# A helical minibinder against rubredoxin

A loop tryptophan lends its broad, flat ring to the binding site on this rubredoxin, whose sequence may represent a single domain. Around it lie leucine- and proline-bearing loops, strands with exposed backbone, and helices. All structures and effects on binding described here are inferred by computation; none has been observed experimentally.

Target: MSDPLARAEALAQRFRDIADSRMHGLPLLNPALDVEAIGFAPQHLDTADTGGLLGVLITPWCMNLVWLPDAPLNAAANGAIREHALGGERLSFIAAKDELFGHYQSCSLFSPMFDFIDQQQARDTARQVLALLRRQPPEQPANPSRRSLFGRLAGTTR

Starting binder, 63 residues: DEARRAFRRLIRLLRAYFKEHGGDDSAFLEMIIANFEQGFDTNGGRNYKEYKRLIKWFEEELQ

Predicted complex (target, then binder):
Amino acid sequence: MSDPLARAEALAQRFRDIADSRMHGLPLLNPALDVEAIGFAPQHLDTADTGGLLGVLITPWCMNLVWLPDAPLNAAANGAIREHALGGERLSFIAAKDELFGHYQSCSLFSPMFDFIDQQQARDTARQVLALLRRQPPEQPANPSRRSLFGRLAGTTR
Amino acid sequence: DEARRAFRRLIRLLRAYFKEHGGDDSAFLEMIIANFEQGFDTNGGRNYKEYKRLIKWFEEELQ
């Protein structure tokens, strides 16, 4: 992929198509929400051999932190776990290969999405996650668990 | 506990539903399930009422 904005939009468009097809009409979907890519930007992960983009994907059924590697390698099997250190957190990403979009890795932030009342609340939460993850250096002595990150996020939903 | 039992039942129903309606989408189904499992490990107890609502819908749909 040549352009970060284009890559993020391609991912979002792929998931909009999924929302309109395979997921259409299912009760898993929060009807107040749409698919949206938030804050994708270049990011280096210490455990990755290549650079890539990190951002958040909002869907009506999940909010995921997403890693888009610059090199579309087939090294990771679909479903494989990859741990990355971000902002003082150790986060488990699940590798995926989508037949139309290609390779990405995702870490669940919310699943399901029924605590969100509208799209703006979901956007605000997504931006808060990225700000927290991009602020913290990995050597912080308080090593918050995945539960601690989600505890901070719980105050942003109703 | 009850939330975990409900979650596991929901996962079984989800698999059955996609087998009936999507058959060749196994990679997508596994990603959806993995995403839900990761969410349950974090906050599953908070979603118990939603799991019960979803179970009811999928049971009726699969009859």

The binder's second helix lies beside that tryptophan, the target's W61, and along the strands. Its first and third helices meet the target's L26–P27–L28 loop. All replacements are in the binder. Each design is made from the best design so far and compared with it, and only improvements are carried forward.

## The rim and the leucine–proline loop

T42V+E50Q leaves the modelled interaction about as strong as before. Valine keeps threonine's contact with the target's F150 but, lacking a hydroxyl, loses the hydrogen bond to R146. Glutamine lies against the target's F114 as glutamate did. Neither that bond nor the negative charge appears essential.

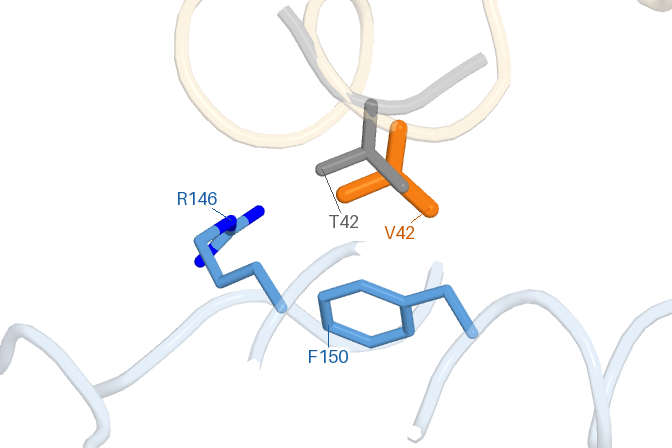
T42V beside the target's R146 and F150, with the old side chain gray, the new one orange and target residues blue. Here and below, any dashes link polar atoms that lie close in one sampled model; the description keeps to bonds found in a majority of the models.

With E50Q+F58V, the modelled interaction gets much weaker. Q50 adds contact with the target's P112 and a hydrogen bond to the F114 backbone, but V58 loses the phenyl ring's hold on P27 and L28. Since E50Q was tolerated earlier, the shortened side chain at 58 is the likelier cause.

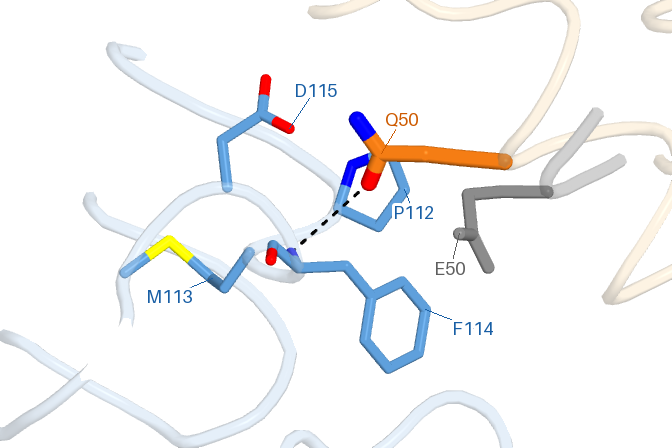
E50Q near the target's P112, F114 and D115.

F18Y+N43K is about equally likely to bind, by the model. Tyrosine stays against the target's L26 and gains a hydrogen bond to its R22 backbone, while lysine reaches F110, where asparagine had no steady partner. Hydrogen bonds from the binder's T42 and R53 disappear, perhaps offsetting these gains.

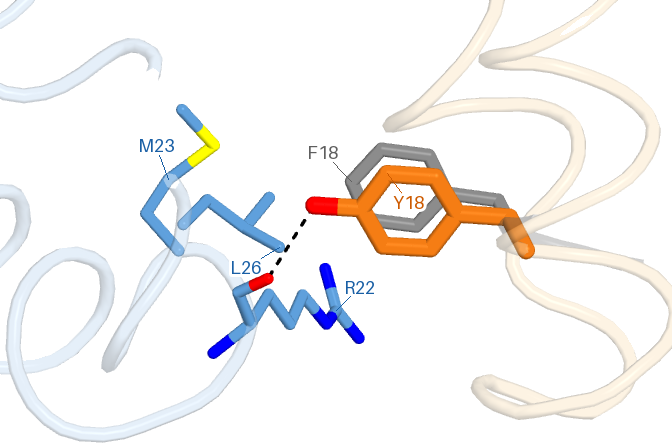
F18Y with the target's R22, M23 and L26.

## The strands and flanking loops

Y17F+Q38Y also makes little difference to the modelled interaction. F17 meets the target's L26 without needing a hydroxyl. Y38 gives up glutamine's hydrogen bonds to the target's S92 and S108 backbone and rests against S108 and L109. The ring's broad surface may compensate for the lost bonds.

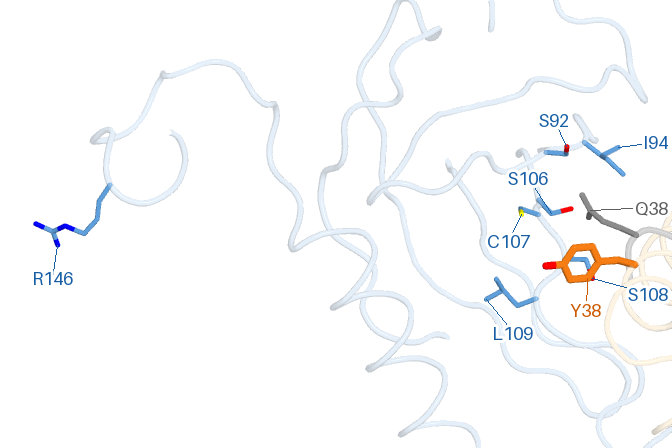
Q38Y among the target's S92, I94, S108 and L109.

N43E+F58L is far less likely to bind, by the model. Position 43 has no steady target contact before or after. Leucine, although hydrophobic, loses the target's P27 and L28 just as valine did. This suggests that position 58 needs phenylalanine's reach or flat shape, though the added negative charge could also contribute.

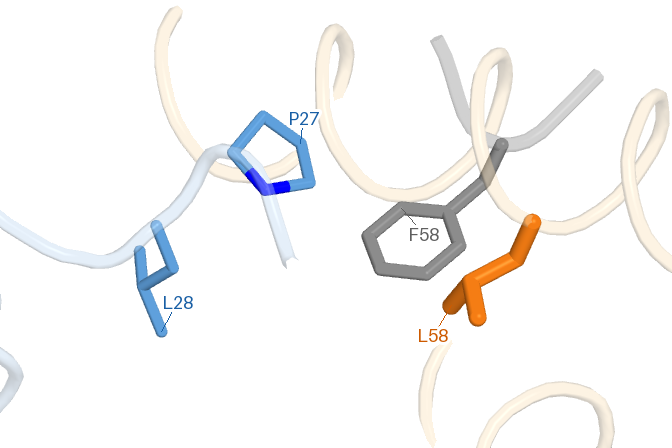
F58L at the target's P27 and L28.

For N35I+Q38T, the modelled interaction gets weaker. Isoleucine remains beside the target's C62 and bonds to S108 through its backbone, but its side chain cannot replace asparagine's hydrogen bond to N64. The short T38 retains only the target's I94. Either loss of polar pairing could explain the decline.

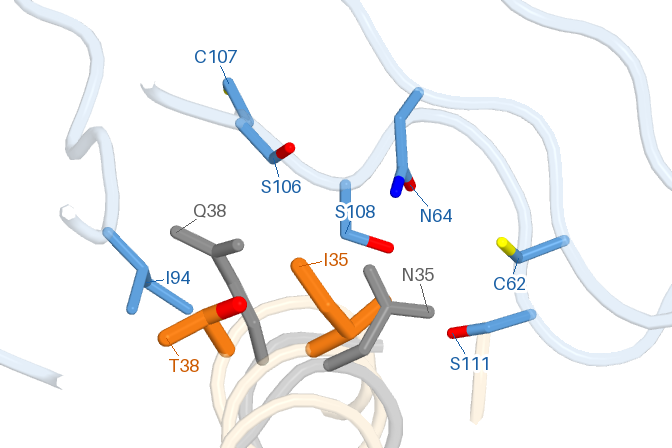
N35I+Q38T with the target's C62, N64, I94 and S108.

With F18M+E50D, the modelled interaction gets stronger, and this becomes the best design so far. Methionine only grazes the target's R22 and L26, while aspartate keeps F114 but sits near the like-charged D115. These contacts do not explain the gain. Possibly the binder settles differently, since its F36 now reaches the target's W61 and its R53 meets F114.

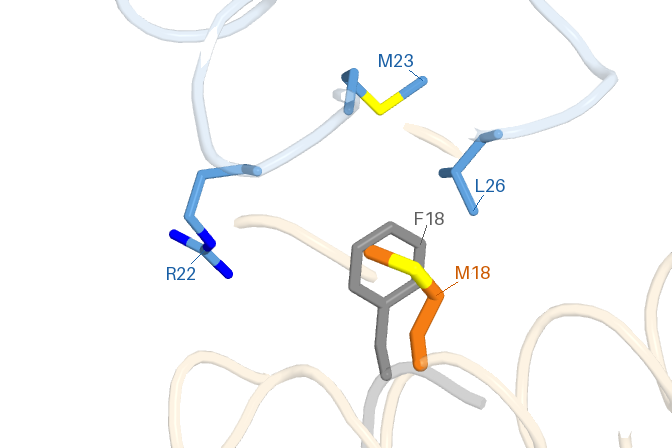
F18M near the target's R22, M23 and L26.

## The second helix and its approach loop

G39S+T42W is less likely to bind, by the model. Serine meets the target's F110 and S111 and bonds to the S111 backbone, where glycine made scant contact. Tryptophan simply keeps the F150 contact. The extra bulk may displace the helix: the binder's N35 loses its bond to the target's N64, and F36 leaves W61.

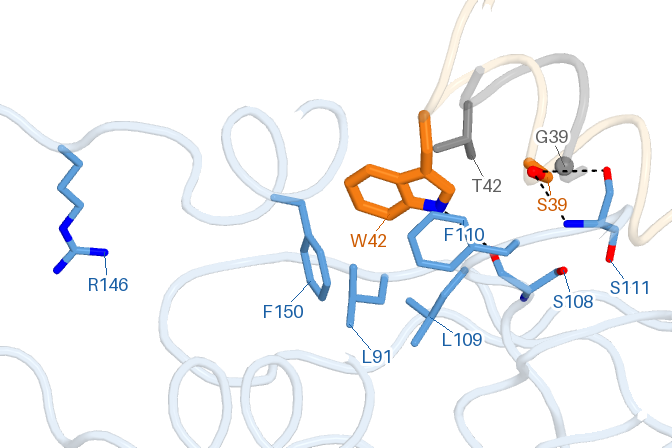
G39S+T42W beside the target's F110, S111 and F150.

D25E+F36L leaves the modelled interaction essentially unchanged. The longer glutamate preserves the salt bridge to the target's R22. Leucine exchanges the ring's contacts with the target's L28 and W61 for one with S111, so an aromatic group seems optional at 36.

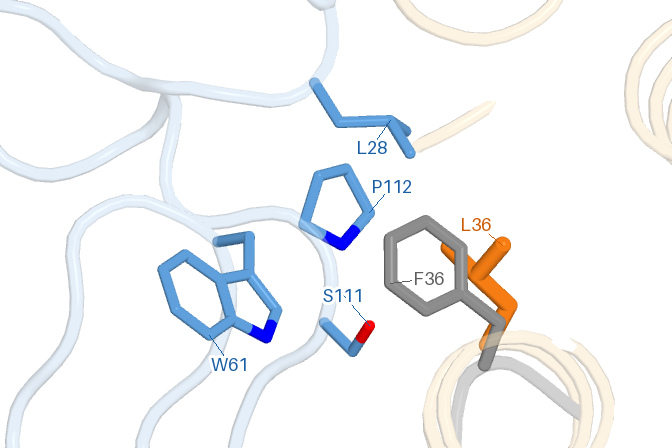
F36L among the target's L28, W61 and S111.

With D25N+Q38L, the modelled interaction gets much weaker. Neutral asparagine reduces the salt bridge with the target's R22 to a hydrogen bond. Leucine still touches the target's I94 and S108 but loses the bonds to the S92 and S108 backbone, and lacks the broad ring that may have helped tyrosine. Either replacement could be responsible.

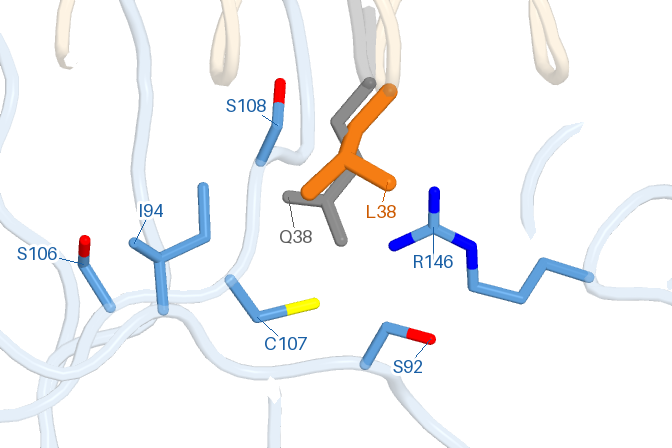
Q38L against the target's S92, I94 and S108.

F36T+N43Y is much less likely to bind, by the model. Threonine loses the target's L28 and W61 and merely brushes S111. Tyrosine reaches the target's F110 and F150, bonding to the latter's backbone, where asparagine had little contact. Because leucine was tolerated at 36, threonine may be too small or polar, although a cost from tyrosine cannot be excluded.

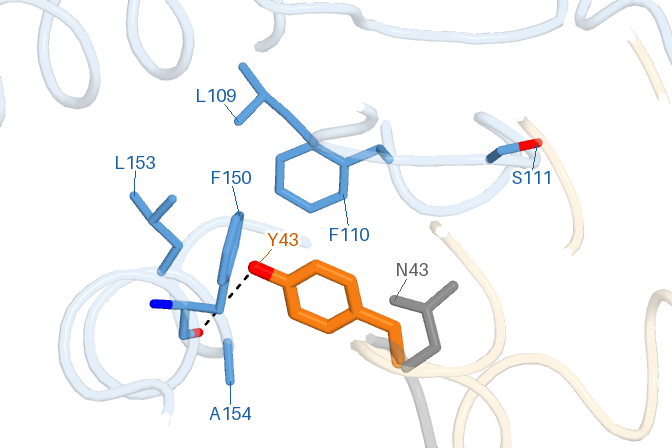
N43Y near the target's F110, S111 and F150.

G23R+T42R is more likely to bind, by the model, and is carried forward. Where glycine had no steady contact, the binder's R23 hydrogen-bonds to the backbone of the target's R22 and H24. R42 keeps the target's F150, adds L109 and bonds to the S108 backbone. Arginine's long stem and hydrogen-donating tip plausibly suit both places, but their separate contributions are unknown.

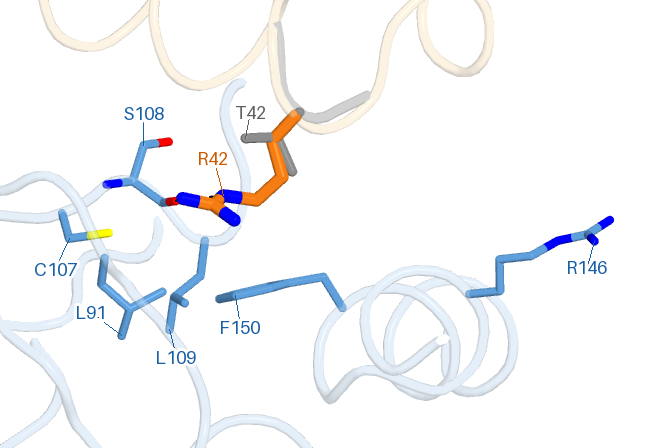
T42R with the target's S108, L109 and F150.

## The third helix and its neighbours

For R46Y+L54R, the modelled interaction gets far weaker. Tyrosine trades arginine's contact with the target's A154 for a hydrogen bond to D115. R54 bonds to the target's P27 backbone and touches F114, but loses L28. Placing a charge in this hydrophobic patch may be costly, as may removing one near the acidic D115.

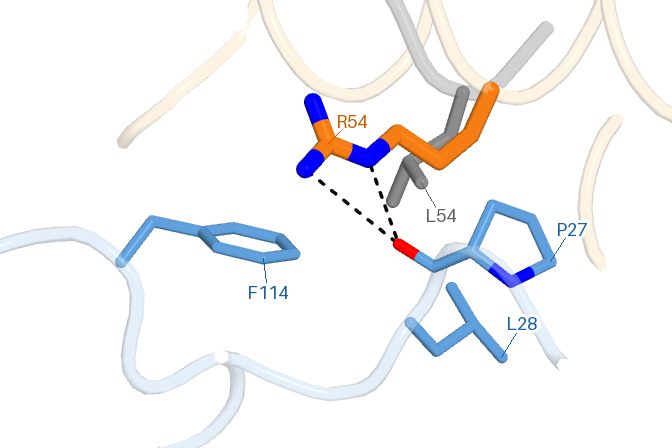
L54R beside the target's P27, L28 and F114.

I32A+L54A is about as likely to bind, by the model. A32 loses the target's M23 and W61, and A54 keeps P27 but not L28. New contacts from the binder's N43, Y51 and F58 may compensate. Losing L28 at position 54 is therefore unlikely, by itself, to explain the previous decline.

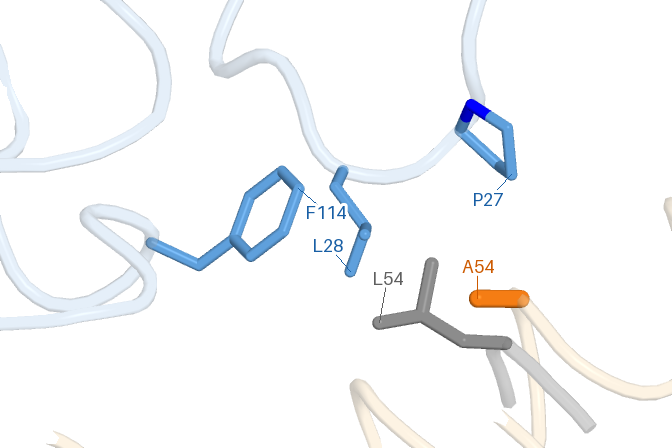
L54A with the target's P27, L28 and F114.

With N35D+D50S, the modelled interaction holds steady. Aspartate, similar in shape to asparagine, retains the hydrogen bond to the target's N64 and adds contact with S108. Serine removes the like charge near the target's D115 but only skims P112 and F114, so relief of repulsion may be balanced by lost contact.

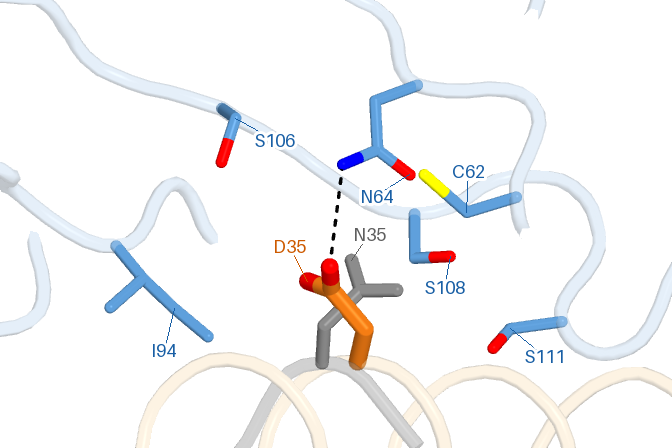
N35D among the target's C62, N64 and S108.

Y17F+F58H makes the modelled interaction weaker. F17 again keeps the target's L26, whereas histidine only glances off L26 and P27, loosening phenylalanine's contact with the proline. Y17F was tolerated earlier, so the smaller, more polar ring at 58 is the probable cause.

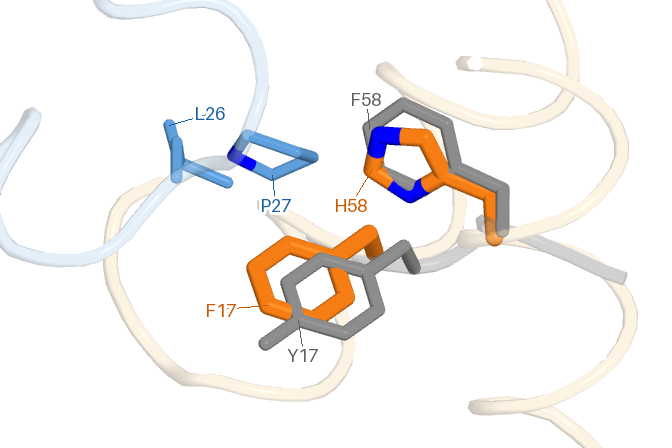
Y17F+F58H at the target's L26 and P27.

## The whole interface

The best design overall carries F18M+G23R+T42R+E50D. By the model, it is far more likely to bind than the starting design, and its interface is predicted with confidence.

Final binder: DEARRAFRRLIRLLRAYMKEHGRDDSAFLEMIIANFEQGFDRNGGRNYKDYKRLIKWFEEELQ

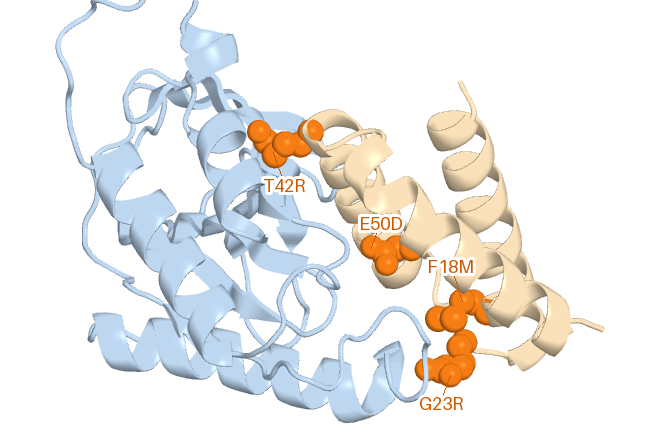
The final complex, with the target pale blue, the binder pale orange and side chains that differ from the start as orange spheres.

The predictions favor hydrophobic cover for the target's L26–P27–L28 loop, especially phenylalanine at binder position 58; every design with valine, leucine or histidine there fares worse. Position 17 accepts tyrosine or phenylalanine, and 36 a sizeable hydrophobic side chain. The binder's F28 and M31 cover the target's M23 and I94, respectively, but are never varied.

The predictions also favor polar groups that pair with the target: an acid at binder position 25 for R22, asparagine or aspartate at 35 for N64, and glutamine at 38 for the strand backbone, with tyrosine a tolerated alternative. Arginines at 23 and 42 are favored as a pair, as are methionine at 18 and aspartate at 50, although 50 accepts several polar residues. Positions 32 and 54 tolerate alanine.

With the caution that replacements come in pairs, the predictions argue against threonine at 36, threonine or leucine at 38, added bulk at 39 together with tryptophan at 42, and arginine at 54 together with tyrosine at 46.